The target was a DUF5615 domain-containing protein from Actinomycetota, possibly a single domain of it, with this sequence: MRFLIDEMFPPVACVRLGELGHDAVHVRDRGVEACPDQDVAAVAAREGRVLVTENVKDFAAERDLVVVCVLKSRLPAQGMGPHLADLLDGWASANSQPYVGLHWPKTSG

The site comprised a helix, the strand following it and neighboring loop and helical segments. The starting binder was an antibody Fv: VH: QVQLVQSGAEVKKPGASVKVSCKAFGYTFTNSNMHWVRQAPGQGLEWVGWIKPGGSATRYAQKFQGRVTMTRDTSISTAYMELSRLRSDDTAVYYCARPDISDDDVTVSWGQGTMVTVSS VL: DIQMTQSPSSVSASVGDRVTIACQASQYISNLLNWYQQRPGKAPQLLIYAASKLYSGVPSRFSGSGSGTDFTLTINSLQPEDFATYYCQQVRGTPLTFGGGTKLEIK

Structure prediction before any mutation:
Amino acid sequence: MRFLIDEMFPPVACVRLGELGHDAVHVRDRGVEACPDQDVAAVAAREGRVLVTENVKDFAAERDLVVVCVLKSRLPAQGMGPHLADLLDGWASANSQPYVGLHWPKTSG
Amino acid sequence: QVQLVQSGAEVKKPGASVKVSCKAFGYTFTNSNMHWVRQAPGQGLEWVGWIKPGGSATRYAQKFQGRVTMTRDTSISTAYMELSRLRSDDTAVYYCARPDISDDDVTVSWGQGTMVTVSS
Amino acid sequence: DIQMTQSPSSVSASVGDRVTIACQASQYISNLLNWYQQRPGKAPQLLIYAASKLYSGVPSRFSGSGSGTDFTLTINSLQPEDFATYYCQQVRGTPLTFGGGTKLEIK
Repeated sequence: MRFLIDEMFPPVACVRLGELGHDAVHVRDRGVEACPDQDVAAVAAREGRVLVTENVKDFAAERDLVVVCVLKSRLPAQGMGPHLADLLDGWASANSQPYVGLHWPKTSG
Repeated sequence: QVQLVQSGAEVKKPGASVKVSCKAFGYTFTNSNMHWVRQAPGQGLEWVGWIKPGGSATRYAQKFQGRVTMTRDTSISTAYMELSRLRSDDTAVYYCARPDISDDDVTVSWGQGTMVTVSS
Repeated sequence: DIQMTQSPSSVSASVGDRVTIACQASQYISNLLNWYQQRPGKAPQLLIYAASKLYSGVPSRFSGSGSGTDFTLTINSLQPEDFATYYCQQVRGTPLTFGGGTKLEIK
């Protein structure tokens, strides 16, 4: 699956996602780190990527995006990047053709 | 420091199977994928596949699909790769490799390699 | 599958030379590329990850650059211990393919 990882998550998540067979990019790699949400959304839409973010309200009006909502408080502080990647891998396996809109993958268990 | 120690060299006939082991020391085996990579004599590196922590899932390169089986025994921190229906072109050094991906660092630990020779 | 084309296949150079090794991906891989050094009879060792980040303990004469599809490994002041074969590996997606390797021979 193709992902765009928002700035609040570690870029190293993309390394683990690649290991697991996904195409993941961090907003830093697209020059939209600390940019307005519409710039981040534009990258995701242009490249056909699932946006991964904690900031649900900022993307609620996006009608062309698949957005996966993950709270940092639900991830281990140590190794957050790898844990996020494993969560997304599990979600992707269960959601091979996700609907446009907001998704909340289960963070425990 | 993670150390990976592999089983010894094997000589096999065509059509046989081989099972190579890889034991991890100095770090928990259950938290990282174990990868297998082979290198034919005088040739480059070729990715064979990986097994997830706890052995719940595997991924194999297409050319090995149906002939390779990867397993783990977490109680002894050991991963295994079994390759069946061996051919002469399976002659290679087989490495286990373990990437460790943490907050701001990536490391890769390699086993010493296991030579598998397939000859009639 | 992502194919990795590595060039040159071999290079001869003198101590103190600057050597550049190229690696090209058949698809966009961002910066998800590792470089390895393999000495004769030894397992590979990580040199660089994320295209440009030096692994701990690697001498600063090694550097990596590139993003997308075109990547380079540079050794700025070649030392006798740098005699080895070098491999790139994409880590964007499975299968995690390697380049064909570059054998560096010291004159």

All structures were modeled, so every effect on binding is a prediction rather than a measurement. Heavy- and light-chain residues carry the prefixes H: and L: and are numbered sequentially along each chain; target residues have no prefix. Each trial mutated the template, the best design up to that point.

Initially, H:N33, H:H35 and H:W50 surrounded E19, H:K52 formed a salt bridge with D89, and H:I101 lay against V12, V15, R16 and P82. In the light chain, L:L32 covered C14 and V15, while L:R92 paired with D23.

Trial 1 combined P to L at position H:99 with L to Y at position L:32, and was predicted to impair binding. H:P99 had grazed E19, and L:L32 had made nonpolar contacts with the helix. The variant could not be placed reliably, so its contacts were unknown.

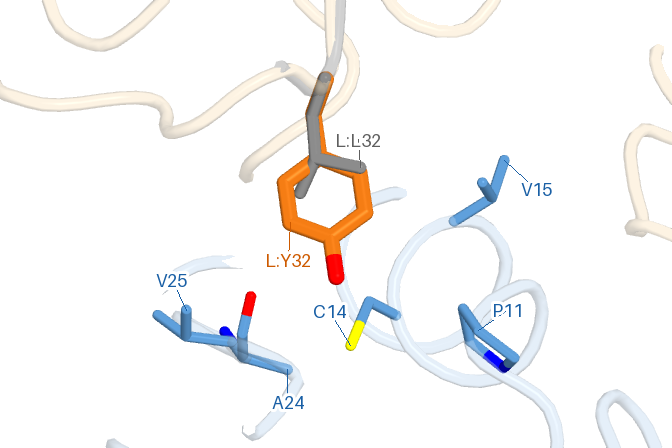
L to Y at position L:32 near C14 and V15, overlaid on the template pose, with the old side chain gray, the new one orange and target residues blue. In every panel, a dashed line is a polar contact in that particular model; the text counts only contacts that most of the models share.

Trial 2 paired P to L at position H:99 with T to I at position L:94, and computed binding went down. Both original residues had touched the target only lightly, L:T94 at G18, E19 and G21. No dependable pose emerged to explain the decline.

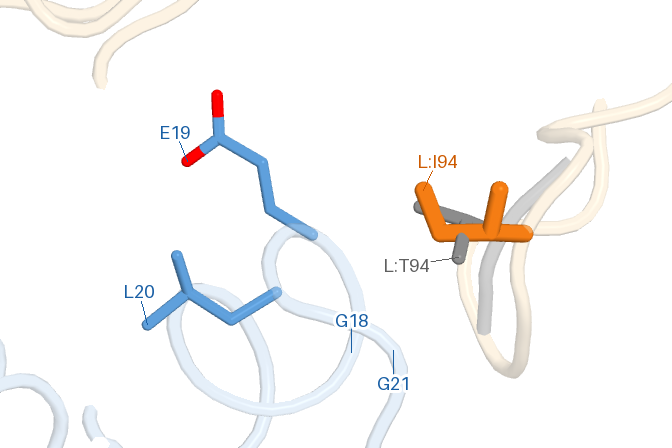
T to I at position L:94, overlaid on the template pose beside G18, E19 and G21.

Trial 3 introduced R to V at position H:59, P to N at H:99, D to T at H:103 and N to H at L:31. The calculation disfavored the set. H:R59 and H:D103 had hydrogen-bonded to the backbones of L20 and G79, respectively, while L:N31 had skimmed D29. Those bonds may have been lost, but the new pose was uncertain.

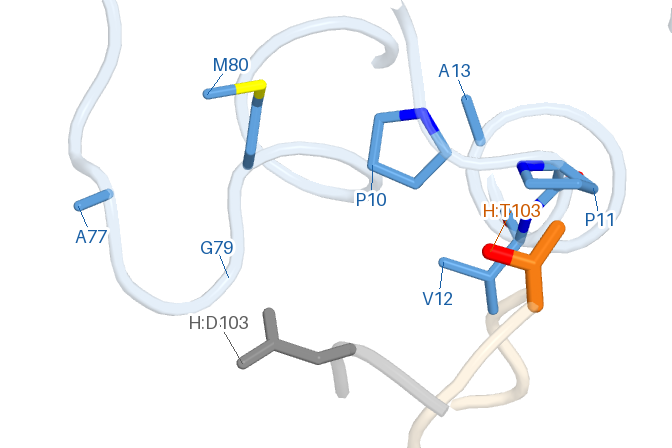
D to T at position H:103, overlaid on the template pose near P10, V12 and G79.

Trial 4 changed N to L at position L:31, L to G at L:32, T to I at L:94 and L to V at L:96, and was computed to be unfavorable. Of these residues, only L:L32 had packed firmly. Glycine would leave C14 and V15 uncovered, although no reliable model confirmed this.

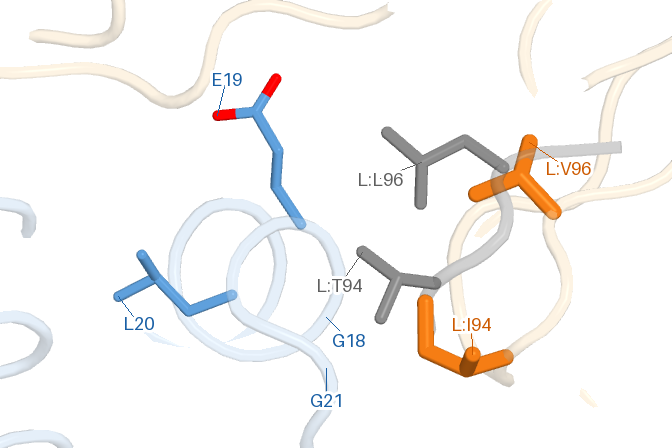
T to I at position L:94 and L to V at L:96, with G18 through G21.

In trial 5, N to I at position H:33 and P to G at H:99 were predicted to impair binding. H:N33 had hydrogen-bonded to R16 and rested against E19. Isoleucine lacks a polar side chain, and glycine may have loosened CDR-H3, but the variant's placement was unresolved.

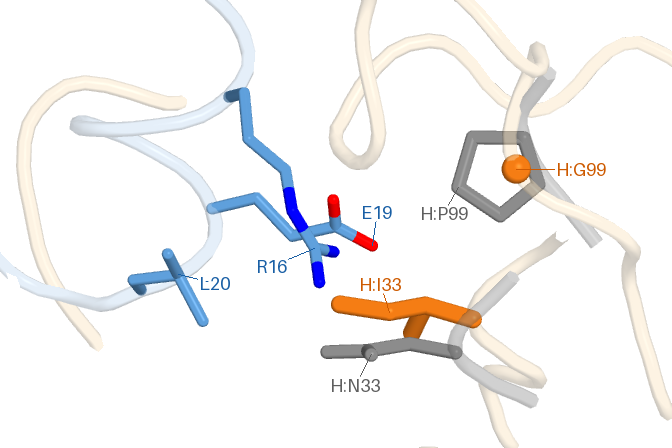
N to I at position H:33 and P to G at H:99, overlaid on the template pose near R16 and E19.

Trial 6 combined L to Y at position L:32 with G to L at L:93, and computed binding went up sharply. The tyrosine retained the packing against C14 and V15 and added a hydrogen bond to D29. Where glycine had only brushed G18 and G21, L:L93 lay against G21 and H22, and neighboring L:T94 gained hydrogen bonds to the G18 and E19 backbones. Lacking side chains, G18 and G21 probably left room for an aliphatic group. Neither mutation was tested alone, and both entered the template.

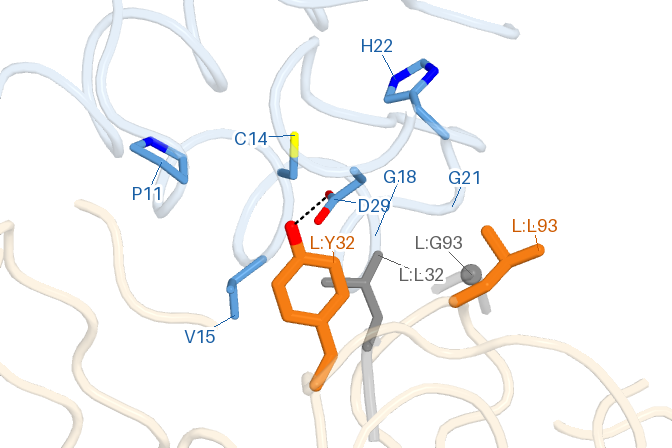
L to Y at position L:32 and G to L at L:93, with C14, V15, G21, H22 and D29.

Trial 7 made four mutations: N to L at position H:33, P to L at H:99, V to L at L:91 and T to I at L:94. Together they were predicted to improve binding, and all were carried forward. H:L33 exchanged the R16 hydrogen bond for packing against R16 and E19, and the longer L:L91 settled onto V15. L:I94 kept the backbone-to-backbone bond with G18, replacing threonine's other bonds with packing on E19 and G21. H:L99 still scarcely reached E19.

The added nonpolar contact apparently outweighed losses that included the H:K52 salt bridge. H:L99 and L:I94 had been disfavored together in trial 2, suggesting that their effect depended on their surroundings or was offset here.

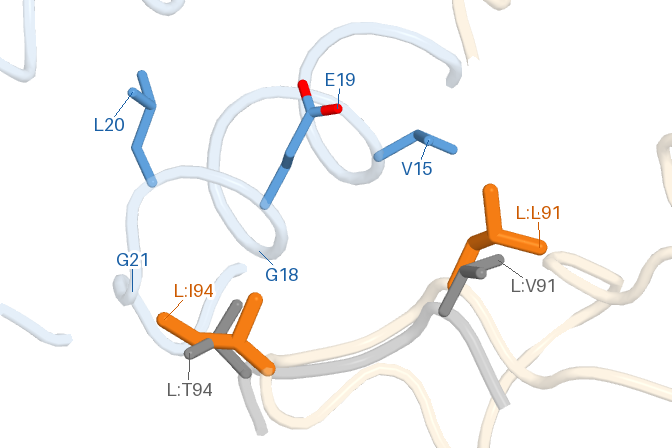
T to I at position L:94 and V to L at L:91, with V15, G18, E19 and G21.

Trial 8, D to T at position H:104 with Y to W at L:28, left computed binding essentially unchanged. Threonine preserved the contacts with Q78 and G79 and added a hydrogen bond to Q78. Tryptophan reached V25 as well as D29, and H:D103 gained bonds to the M80 and G81 backbones. These extra contacts brought no clear benefit, and the template was retained.

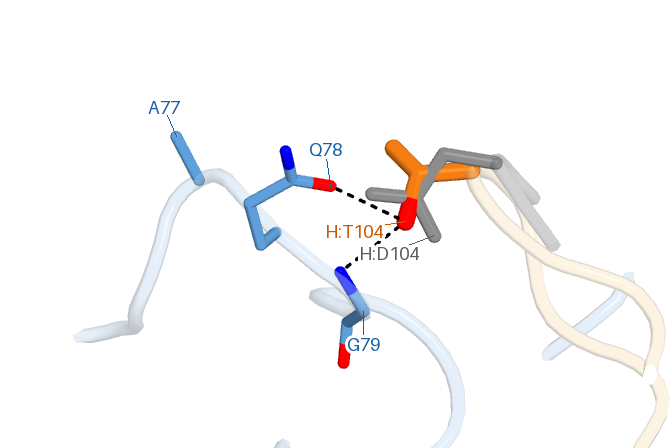
D to T at position H:104, with A77, Q78 and G79.

Trial 9 changed N to P at position L:31 and L to I at L:93, and was strongly disfavored by the calculation. Proline removed the hydrogen bond to R28, and adjacent L:S30 lost its bond to D29, although other loop residues gained D29 contacts. Isoleucine stayed against G21 and H22, trading G18 for D23. Disturbance of CDR-L1 by proline seemed the likelier cause.

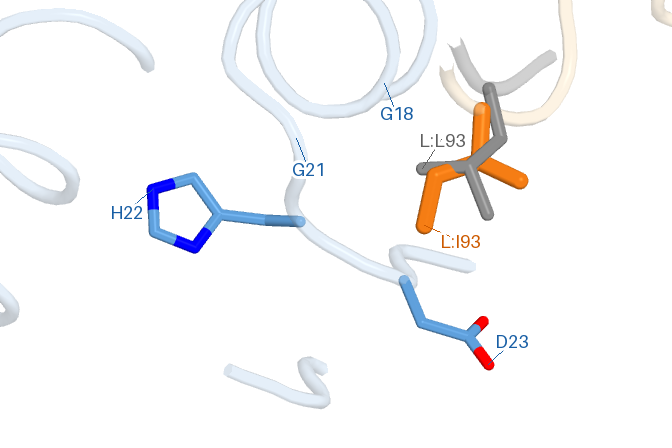
L to I at position L:93, with G18, G21, H22 and D23.

Trial 10 introduced W to I at position H:50, S to Y at L:30, R to N at L:92 and L to S at L:93. Computed binding went down steeply. In that order, the original residues had supplied a bond to the E19 backbone, a bond to D29, the D23 salt bridge and packing around G21. Several anchors were thus altered at once, and no trustworthy pose remained.

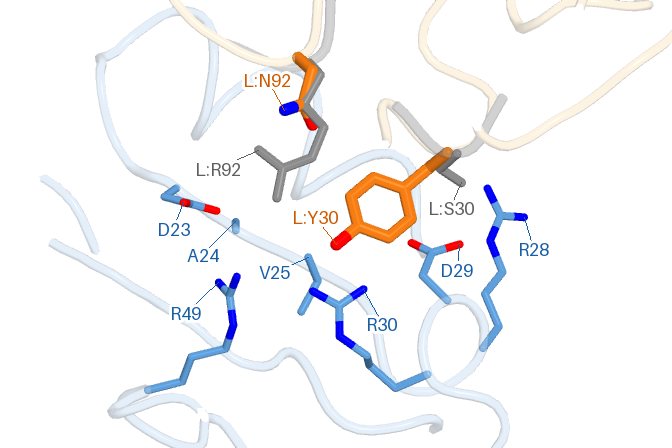
R to N at position L:92 and S to Y at L:30, overlaid on the template pose near D23, R28 and D29.

Trial 11 paired R to K at position H:59 with L to I at L:93; the calculation favored it, and it became the template. Lysine gave up the hydrogen bond to the L20 backbone, while isoleucine kept G18, G21 and H22 and added D23. Its branching may have fitted this surface better, though its effect was not isolated. H:D103 also gained bonds to the M80 and G81 backbones, as it had without benefit in trial 8. The result further implicated proline in trial 9.

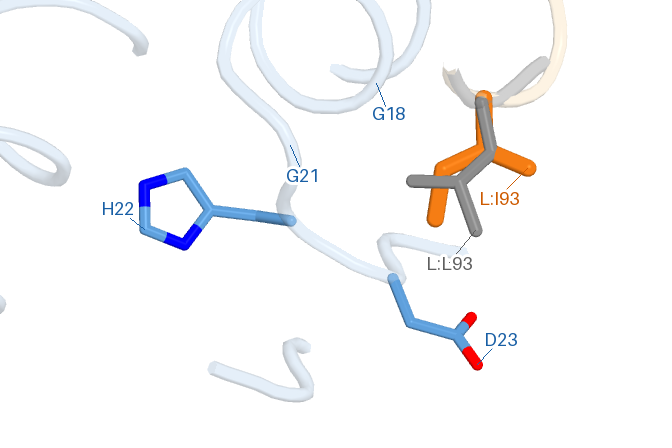
L to I at position L:93, beside G18 and G21 through D23.

Trial 12 changed L to A at position H:33, S to M at H:102, R to K at L:92 and I to T at L:93, and was computed to be highly unfavorable. H:S102 had rested on P82, and L:R92 had engaged both D23 and the A24 backbone. Alanine and threonine offered less nonpolar surface for the patches around E19 and G21, but without a reliable pose the cause remained open.

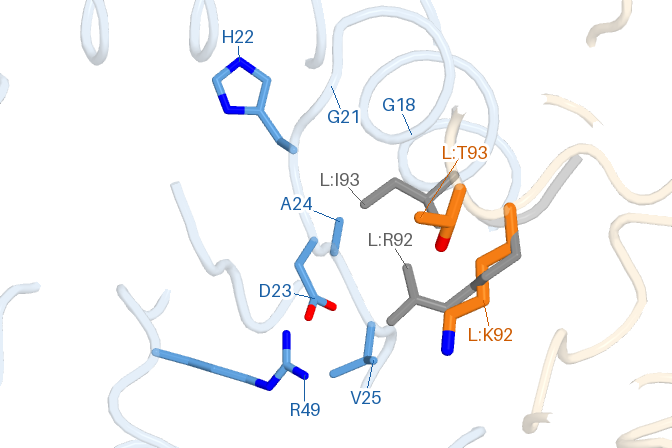
R to K at position L:92 and I to T at L:93, overlaid on the template pose near G21 through A24.

In trial 13, D to Q at position H:104 and I to Y at L:93 were predicted to impair binding severely. Glutamine kept Q78 and G79 and added a bond to the A77 backbone. Tyrosine bonded to the G21 backbone but no longer covered G18, and H:D103 lost its G81 bond. The ring may have fitted poorly, though these modest changes did not explain so large a decline.

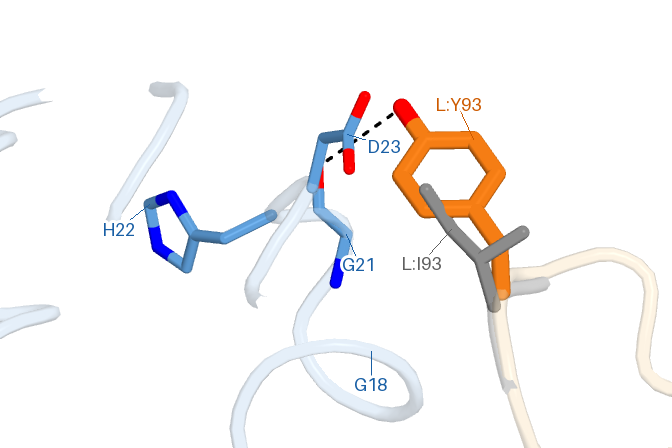
I to Y at position L:93, with G18, G21, H22 and D23.

Trial 14 combined W to E at position H:50 with L to H at H:99, and computed binding went down markedly. Tryptophan's bond to the E19 backbone and its packing on L20 gave way to marginal contact. H:H99 gained a hydrogen bond to E19, which probably could not compensate for removing a large ring and placing a negative charge near that acidic residue.

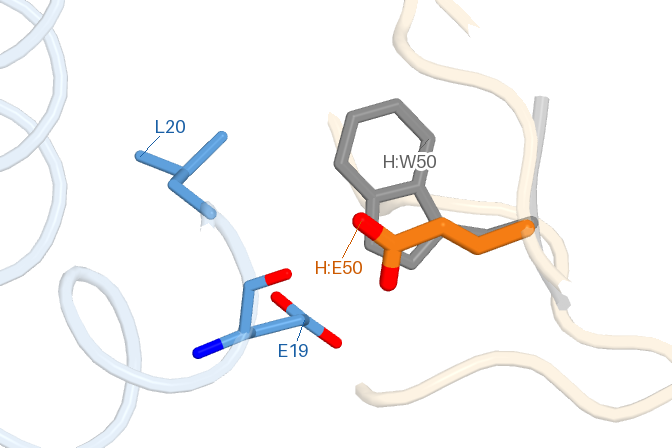
W to E at position H:50, with E19 and L20.

Trial 15, L to K at position H:33 with D to N at H:104, was heavily disfavored by the calculation. In place of leucine's packing, lysine formed a salt bridge with E19 but brought positive charge close to R16, and H:H35 lost its hold on E19. H:N104 did not maintain the Q78 and G79 contacts. Either mutation could have outweighed the new ion pair.

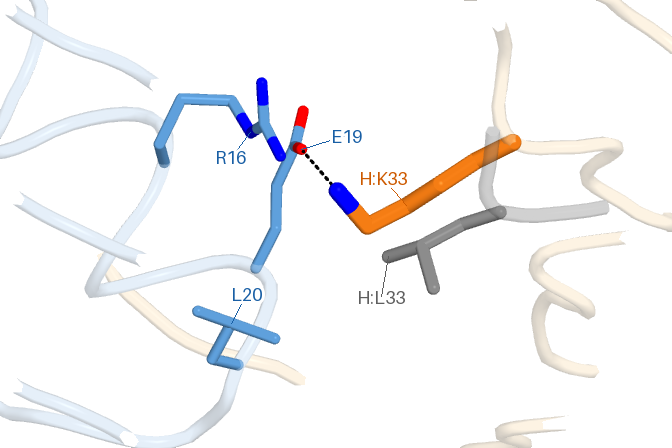
L to K at position H:33, with R16, E19 and L20.

Trial 16 introduced L to N at position H:33, L to M at H:99, I to G at L:93 and I to T at L:94. The set was predicted to impair binding greatly. Three mutations restored starting residues, removing aliphatic side chains that had covered the target between R16 and D23. Lost packing was a plausible cause, but the complex could not be modeled with confidence.

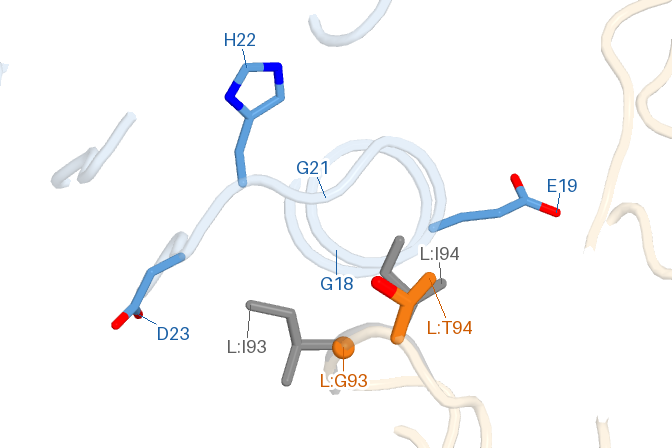
I to G at position L:93 and I to T at L:94, overlaid on the template pose near G18, E19 and G21.

Trial 17 changed S to D at position L:30 and I to G at L:93, and was computed to be very unfavorable. Serine had hydrogen-bonded to R28 and D29; aspartate formed a salt bridge with R30 but sat against the like-charged D29. Glycine reduced isoleucine's broad packing to a slight touch on G18. Both repulsion and lost packing may have contributed.

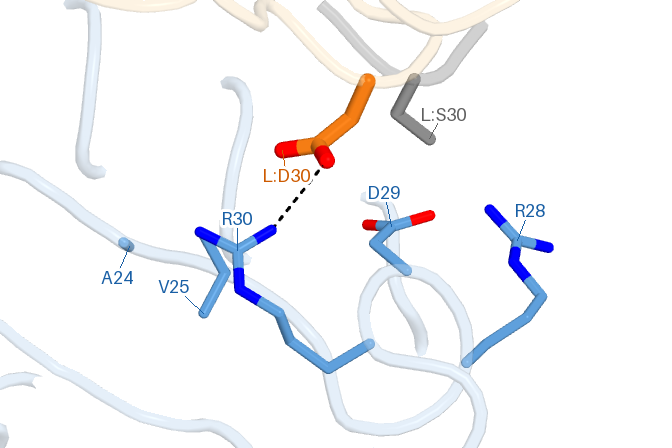
S to D at position L:30, with R28, D29 and R30.

Trial 18 combined S to P at position H:102, D to G at H:104, Y to F at L:28 and I to V at L:94, and computed binding went down. Each mutation trimmed a contact: proline only grazed P82, glycine released Q78 and G79, phenylalanine lacked the hydroxyl for bonding to D29, and valine no longer packed against G21. Their individual costs could not be separated.

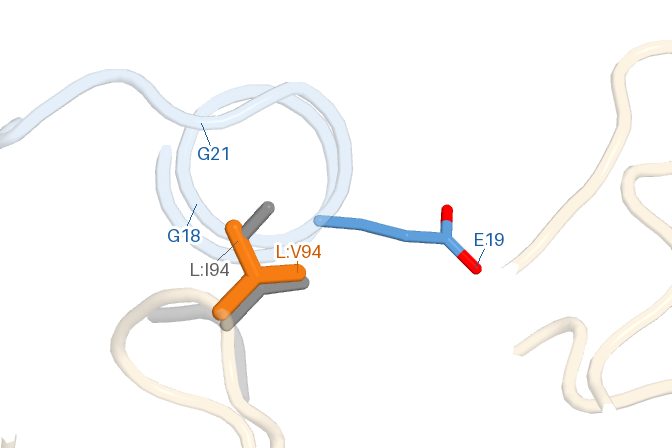
I to V at position L:94, with G18, E19 and G21.

The best design overall was the template from trial 11: VH: QVQLVQSGAEVKKPGASVKVSCKAFGYTFTNSLMHWVRQAPGQGLEWVGWIKPGGSATKYAQKFQGRVTMTRDTSISTAYMELSRLRSDDTAVYYCARLDISDDDVTVSWGQGTMVTVSS VL: DIQMTQSPSSVSASVGDRVTIACQASQYISNYLNWYQQRPGKAPQLLIYAASKLYSGVPSRFSGSGSGTDFTLTINSLQPEDFATYYCQQLRIIPLTFGGGTKLEIK

It was predicted to bind far better than the start, with a confidently modeled interface. Its seven mutations, accumulated in trials 6, 7 and 11, gave H:L33, H:K59, H:L99, L:Y32, L:L91, L:I93 and L:I94.

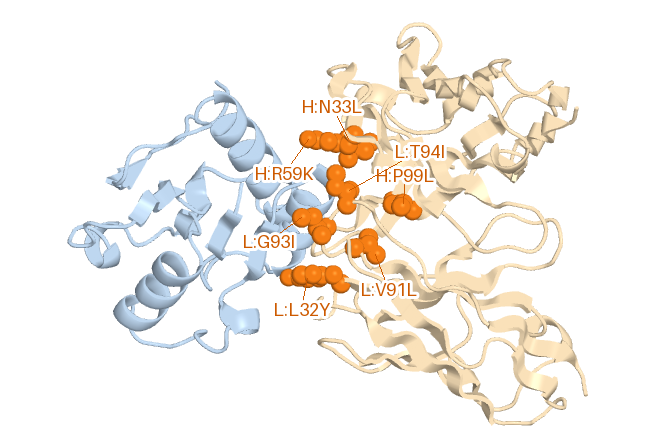
The whole final complex, with the target pale blue, the binder pale orange and side chains that differ from the start as orange spheres.

Overall, the predictions favored aliphatic coverage of the target helix and the turn after it: leucine at H:33 against R16 and E19, leucine at L:91 on V15, and isoleucines at L:93 and L:94 around G18 and G21. Aromatic residues able to both pack and hydrogen-bond complemented them, with H:H35 and H:W50 at E19 and L:Y32 spanning C14, V15 and D29. Around this core, the favored design used neutral polar groups at L:28, L:30 and L:31 for R28 and D29, and arginine at L:92 for D23. Aspartates at H:103 and H:104 held the Q78 to G81 segment, with threonine apparently tolerated at H:104.

The calculations disfavored variants with glycine, small polar residues or tyrosine at L:93, proline at L:31, or replacements for H:W50 or L:R92. They also disfavored variants that placed a new charge beside a like one, at H:33 or L:30, even when a salt bridge formed. Because every trial combined mutations, these preferences were better supported as a pattern than at any single position.